# Designing a nanobody against Group-specific protein

Target, Group-specific protein: MRSVQDALYNWLTIKTVAEARPDDSAAKETYLLFQNMVYEEHKLRNVEVEKNEEMYLITYEINGERKSARFPLEAIDCFLDQMNREPEKYK

Starting nanobody, numbered sequentially along the chain: QLQLVESGGGLVQAGGSMRLSCAASGTIKYLVVGWHRQAPGKQRELVAKILGDKPDYDDSVKGRFTISRDNTKNTVYLQMNSLKVEDTAVYYCAAGYGDYTEPAYWGQGTQVTVSS

Predicted structure:
Amino acid sequence: MRSVQDALYNWLTIKTVAEARPDDSAAKETYLLFQNMVYEEHKLRNVEVEKNEEMYLITYEINGERKSARFPLEAIDCFLDQMNREPEKYK
Amino acid sequence: QLQLVESGGGLVQAGGSMRLSCAASGTIKYLVVGWHRQAPGKQRELVAKILGDKPDYDDSVKGRFTISRDNTKNTVYLQMNSLKVEDTAVYYCAAGYGDYTEPAYWGQGTQVTVSS
């Protein structure tokens, strides 16, 4: 199935879209699908997201251990950036 | 949890046409949805995928197959024209996000058989 890294990548990417589009019920529904993967399928807890000028840092707990994942800003924000460049395709 | 159900498969003569449908139980607006196929004794392979209105096709089906979507019906279609015996396979609908390397949701598959 999907790795924890892939689940966090997908979850974070759609999270940025849903936050930018708070009235878009499809974005929220998709966000909840991947949130379920993170919390219910992979059993992650205490998931925290930090962003700086270079990357996103996610910290979380799994199996009693504290771990982290990091992603370049471009890797996460690319879908939102594409939507902003081509707004008619994503209406 | 998202459910995907394929329909439209069956028997068709070479040179014929067939349209597959993939109905989703929820929104597919922000998902990449694709069709895969698996012929007997072969690995499952990506045939076509679509994000928004942007399709992408395997070279073996370009010009013959068309993928499309209807977000109001949460349905993706695969129009298959000029079918060949080598197109015979079980066709699976799948949905994912990001670059689509490991789709998170899969249908049960529908058999397409192309006879000579």
């Amino acid at each position: 199935m999907r790795s924890v890294q892939d689940a966090l990548y997908n979850w974070l990417t759609i999270k940025t879209v849903a936050e930018a589009r708070p009235d878009d019920s499809a974005a929220k529904e998709t966000y909840l699908l991947f949130q379920n993967m993170v919390y219910e399928e992979h059993k992650l807890r205490n998931v925290e997201v930090e962003k700086n000028e270079e990357m996103y840092l996610i910290t979380y707990e799994i199996n009693g251990e504290r771990k982290s994942a990091r992603f370049p800003l471009e890797a996460i924000d690319c879908f939102l950036d594409q939507m902003n460049r081509e707004p008619e395709k994503y209406k | 949890q998202l459910q995907l159900v394929e329909s439209g498969g069956g028997l068709v003569q070479a040179g014929g046409s067939m349209r597959l449908s993939c109905a989703a139980s929820g929104t597919i607006k922000y998902l990449v949805v694709g069709w895969h196929r698996q012929a007997p004794g072969k690995q499952r392979e990506l045939v076509a995928k679509i994000l928004g209105d942007k399709p992408d096709y395997d070279d073996s089906v370009k010009g013959r197959f068309t993928i499309s979507r209807d977000n109001t019906k949460n349905t993706v279609y695969l129009q298959m024209n000029s079918l060949k015996v080598e197109d015979t396979a079980v066709y699976y609908c799948a949905a994912g996000y990001g670059d689509y390397t490991e789709p998170a949701y899969w249908g049960q598959g529908t058999q397409v058989t192309v006879s000579s």

All structures and binding effects described here were computed rather than measured.

## CDR3 and the edge of CDR1

The first candidate, G96K+A104D, decreased predicted affinity, so the starting design remained the reference, the best design so far. In CDR3, Lys96 only grazed target Asn10, where glycine had made no steady contact. Asp104 packed against target Met37, which alanine had only brushed, and binder Tyr30 and Leu31 each lost some packing. Placing charges at the interface without complementary partners may have been costly, but neither substitution was tested alone.

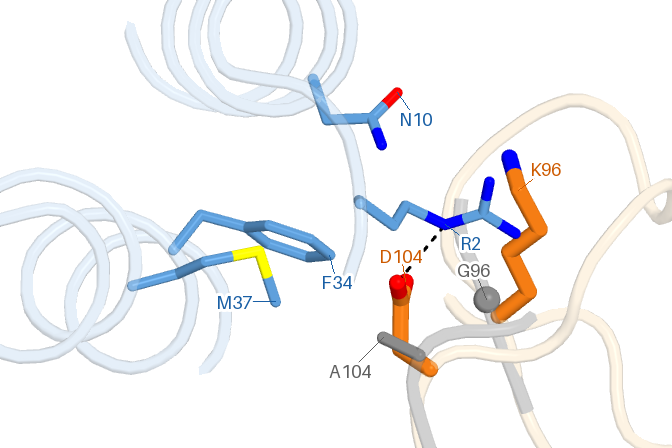
G96K+A104D near target Arg2, Asn10, Phe34 and Met37, with old side chains in gray, new ones in orange and target residues in blue. These views use one predicted model apiece and draw its polar contacts as dashes; the text goes by what most predictions agree on, which may be fewer bonds.

A104Y left predicted binding about the same and was not kept. The tyrosine reached further than alanine, packing against target Arg2, Phe34 and Met37 and hydrogen bonding to Asn10. Binder Leu2, however, lost its contact with target Leu33, which may have offset the gain.

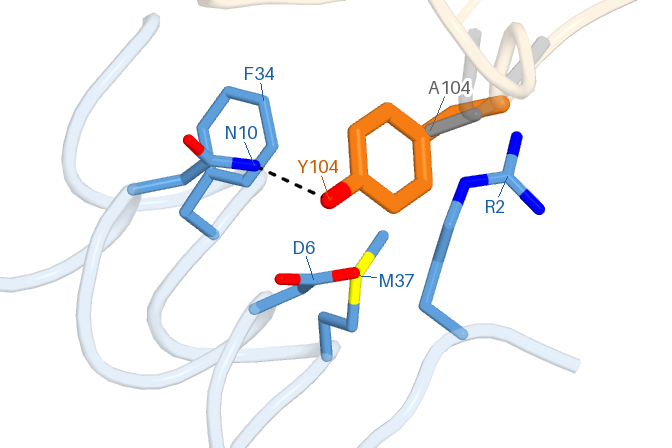
A104Y with target Arg2, Asn10, Phe34 and Met37.

G26K, in CDR1, was predicted to be deleterious and was dropped. Glycine had lightly touched target Glu29, and lysine merely skimmed Glu29 and Leu33 without forming a salt bridge. These contacts did not explain the decrease, although the loop may have needed glycine's backbone freedom.

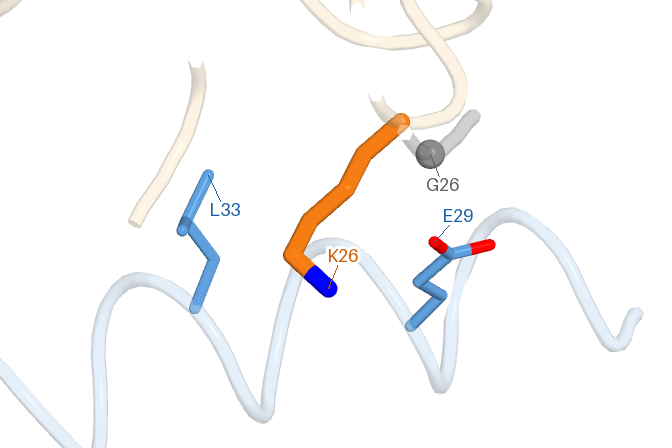
G26K beside target Glu29 and Leu33.

## Near the two ends of the target chain

With G52F+E102D, predicted affinity increased, and this candidate became the reference. In CDR2, Phe52 packed against target Tyr90, where glycine had offered no steady contact. In CDR3, the shorter Asp102 settled against target Arg2 while staying near the like charge of Asp6. Both ring-to-ring packing and an acid beside an arginine were plausible gains, and their contributions could not be separated.

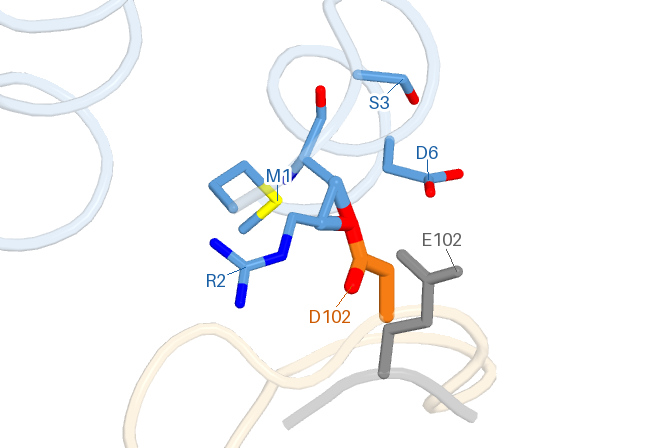
E102D with target Met1, Arg2, Ser3 and Asp6.

L31Q+D102Q had a strongly negative predicted effect and was discarded. Binder Leu31 had rested on target Phe34, whereas Gln31 hardly reached Leu33. Gln102 escaped the repulsion from target Asp6 but gave up Arg2 and only brushed Met1. Binder Thr27 also lost its backbone hydrogen bond to target Glu29, and binder Tyr97 lost target Ile14, suggesting that the interface had loosened more widely.

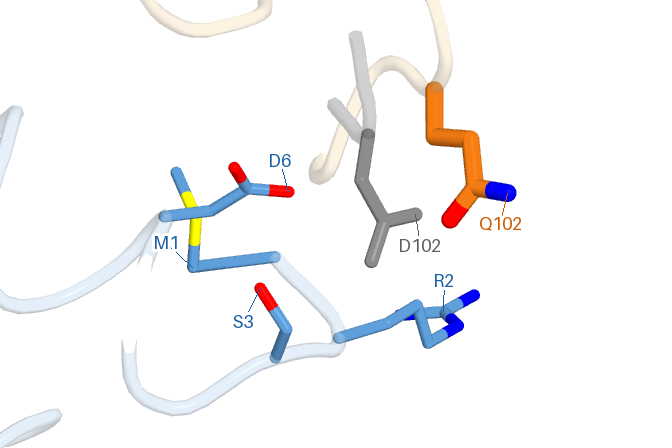
D102Q near target Met1, Arg2 and Asp6.

## The helical face and the Tyr90 patch

Y97F, in CDR3, was expected to enhance affinity and was carried forward. Phenylalanine kept the same target partners as tyrosine: Asn10, Thr13, Ile14, Phe34 and Phe79. The contacts alone therefore did not explain the gain. This largely nonpolar site probably suited a ring without a hydroxyl, since burying that group means stripping away its water.

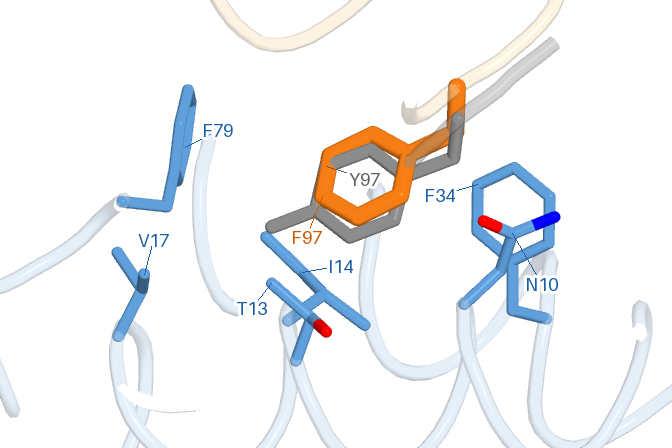
Y97F among target Asn10, Thr13, Ile14, Phe34 and Phe79.

Y30V+G98Y sharply reduced predicted binding, and the reference stood. Binder Tyr30 had lain among target residues including Ile14, Val17, Ala26, Ala27 and Met83, with hydrogen bonds to Arg21 and Asp24. Binder Gly98 had only skirted target Tyr9 and Asn10. The candidate could not be placed reliably on the target, so its new contacts were unknown. Valine lacks tyrosine's reach and hydroxyl, a likely cause, but the added bulk at position 98 could also have mattered.

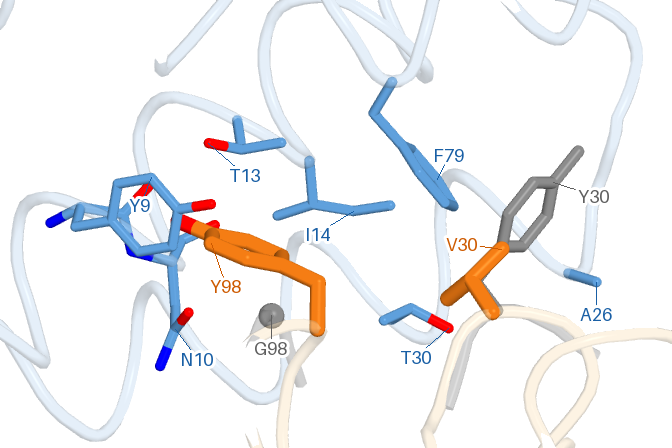
Y30V+G98Y laid onto the reference pose, with target Tyr9, Asn10, Ile14, Ala26 and Phe79.

For L31F+L51Y the predicted effect was positive, and both substitutions entered the reference. Phe31 spread across target Thr30, Leu33 and Phe34, where leucine had packed only against Phe34. Binder position 51 exchanged target Phe79 for Tyr90, and neighboring Phe52 picked up target Met83. Binder Tyr30 and Phe52 both lost target Phe79, and binder Lys29 lost a hydrogen bond to the backbone of target Lys91. Broader aromatic packing apparently outweighed those losses, though neither substitution could be credited alone.

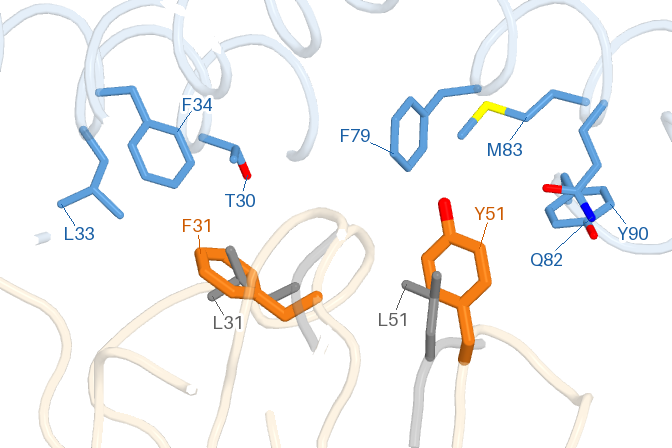
L31F+L51Y with target Thr30, Leu33, Phe34, Phe79, Met83 and Tyr90.

Y30R+Y105W was predicted to be highly deleterious and was set aside. Binder Tyr30 had combined nonpolar packing with hydrogen bonds, while Tyr105 in CDR3 had made only glancing contact with target Leu33, Phe34 and Met37. No dependable bound arrangement emerged for the candidate. Arginine would have brought a positive charge into a partly nonpolar site near target Arg21, although this pair could not show which substitution was responsible.

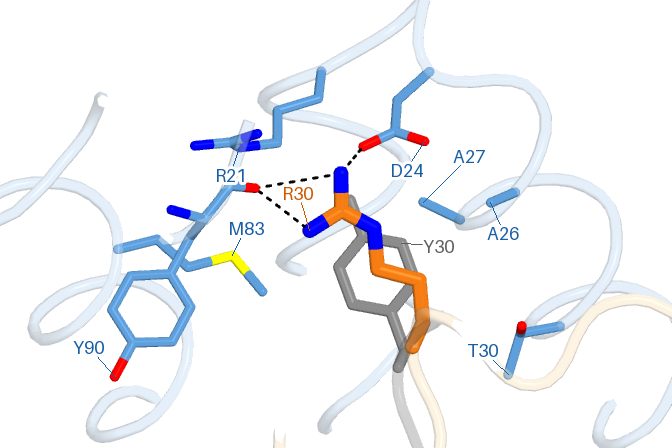
Y30R with target Arg21, Asp24, Ala26, Ala27 and Met83.

K54R, in CDR2, was predicted to be roughly neutral, so lysine stayed. Lys54 had formed a salt bridge with target Glu86 and packed against Tyr90, but sat near the like charge of Lys89. Arginine kept the packing and hydrogen bonded to Tyr90, losing both the attraction and the repulsion. The exchange appeared to balance out.

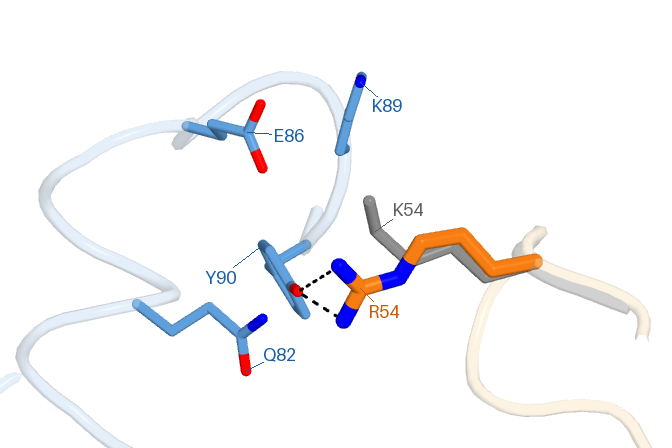
K54R beside target Glu86, Lys89 and Tyr90.

Y30R on its own caused a large decrease in predicted affinity and was not adopted. The model again could not settle on how the nanobody would sit. Replacing binder Tyr30 was thus enough to do the damage without Y105W. Arginine could in principle pair with target Asp24, but that possibility seemed a poor substitute for the ring's packing and the hydrogen bonds to both Arg21 and Asp24.

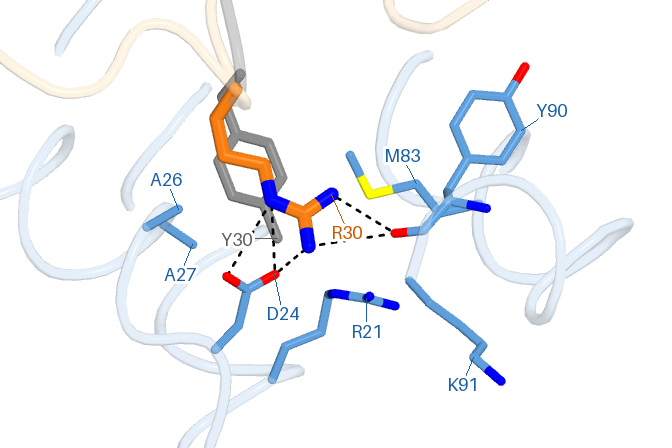
Y30R near target Arg21, Asp24, Met83, Tyr90 and Lys91.

## CDR2 and neighboring CDR1

Predicted binding was reduced by Y51N+F52I, leaving the reference in place. Asn51 made no steady contact where tyrosine had met target Tyr90. Ile52 held on to Tyr90 but traded target Met83 for Lys89. Binder Lys29 gained packing and a hydrogen bond at target Tyr90, and binder Tyr30 regained target Phe79, yet these apparently did not make up for the two rings.

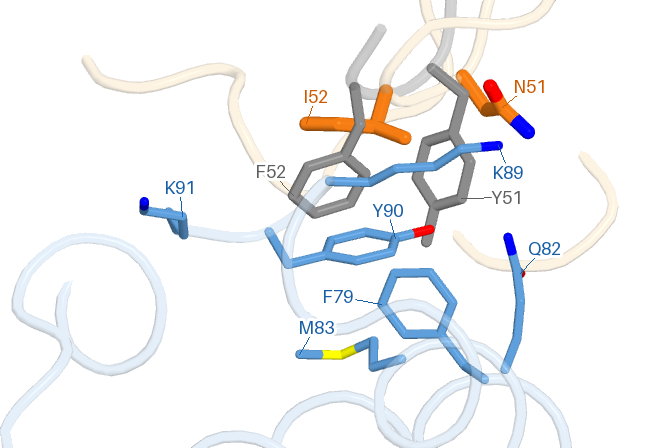
Y51N+F52I with target Phe79, Met83, Lys89 and Tyr90.

F31L+F52G, which restored two starting residues, was expected to reduce affinity greatly and was rejected. Leu31 retained target Phe34 but lost Thr30 and Leu33, and Gly52 gave up target Met83 and Tyr90. Some contacts returned elsewhere, including binder Phe97 against target Phe79. The result supported the joint value of the phenylalanines at 31 and 52 without showing which mattered more.

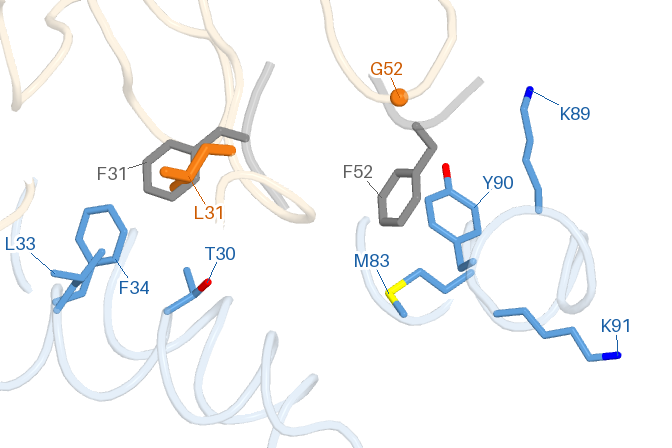
F31L+F52G with target Thr30, Leu33, Phe34, Met83 and Tyr90.

The predicted effect of Y51I+F52Q was negative, and neither substitution was retained. Ile51 lost the contact with target Tyr90, while Gln52 kept Tyr90 but lost Met83. Nonpolar isoleucine had now missed the target at position 51 just as polar asparagine had. This suggested that the patch rewarded the reach and flat faces of aromatic rings, beyond hydrophobicity alone.

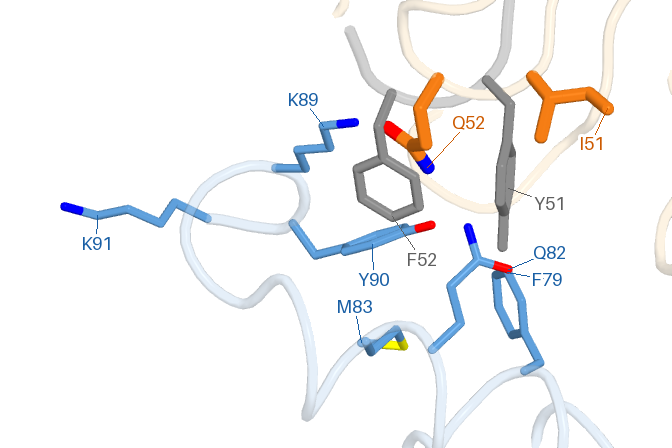
Y51I+F52Q near target Phe79, Met83 and Tyr90.

Y30D+F52L lowered predicted affinity steeply and was not taken forward. With no trustworthy model of the complex, it was unclear whether Leu52 could take over phenylalanine's contacts with target Met83 and Tyr90. Aspartate at binder position 30 would have removed the ring from target Ile14 and Val17 and put a negative charge near Asp24. That was a plausible cause, although F52L may have contributed.

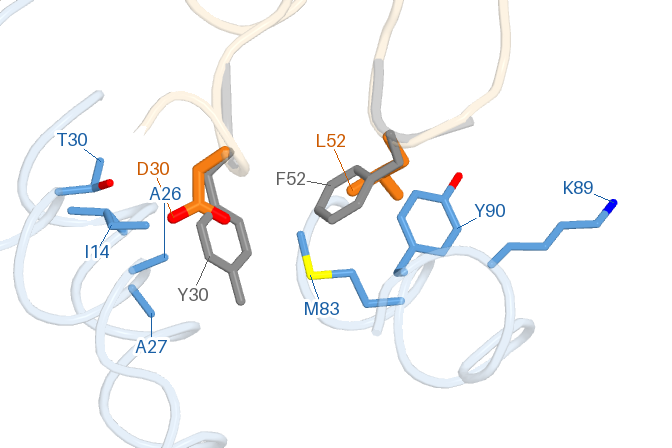
Y30D+F52L laid onto the reference pose, with target Ile14, Ala26, Ala27, Met83 and Tyr90.

Y30E was predicted to be strongly deleterious, so the reference kept its tyrosine. The candidate's position on the target was too uncertain to assign contacts. Glutamate might have paired with target Arg21, but it would also have faced Asp24 and the nonpolar residues that had surrounded the ring. Each charge had now been tried alone here, and the site appeared to favor a large, neutral side chain able both to pack and to hydrogen bond.

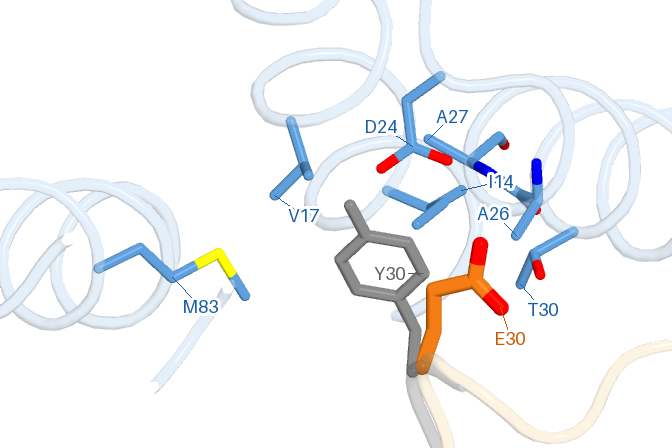
Y30E laid onto the reference pose, with target Ile14, Val17, Asp24, Ala27 and Met83.

## The whole interface

The best design carried L31F+L51Y+G52F+Y97F+E102D. Its predicted binding was greatly improved over the start, and its interface was modelled with confidence.

Final sequence: QLQLVESGGGLVQAGGSMRLSCAASGTIKYFVVGWHRQAPGKQRELVAKIYFDKPDYDDSVKGRFTISRDNTKNTVYLQMNSLKVEDTAVYYCAAGFGDYTDPAYWGQGTQVTVSS

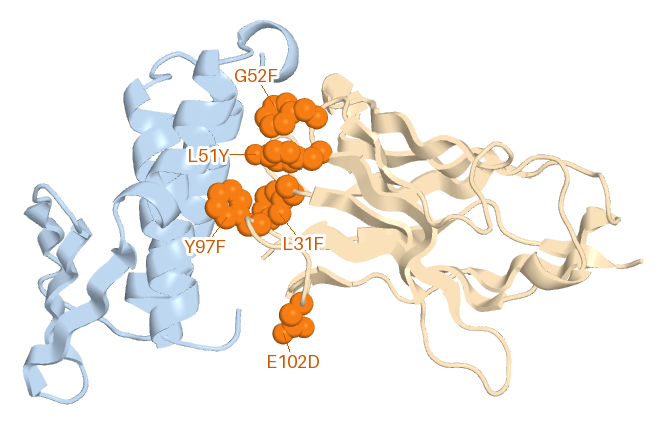
The final complex, with the target in pale blue, the binder in pale orange and the side chains that differ from the start as orange spheres.

The predictions favored an interface carried by aromatic side chains. Tyrosine at binder position 30 was the clearest preference, packing among target Ile14, Val17, Ala26, Ala27 and Met83 while hydrogen bonding to Arg21 and Asp24. Phenylalanine was favored over tyrosine at position 97, against target Asn10, Thr13, Ile14 and Phe34. Binder Phe31 covered target Thr30, Leu33 and Phe34, and binder Tyr51 and Phe52 shared target Tyr90, though the evidence for these three came only from paired substitutions.

Around those rings, the favored design had salt bridges from binder Lys29, Lys54 and Asp102 to target Asp24, Glu86 and Arg2, respectively, and a backbone hydrogen bond from binder Thr27 to target Glu29. Arginine at binder position 54 and tyrosine at 104 were tolerated without a clear predicted gain.

Above all, the predictions argued against a charged or smaller residue at binder position 30. They also disfavored lysine at 26, the charged pair of Lys96 and Asp104, the glutamine pair at 31 and 102, and combinations that gave up the rings at 31, 51 or 52.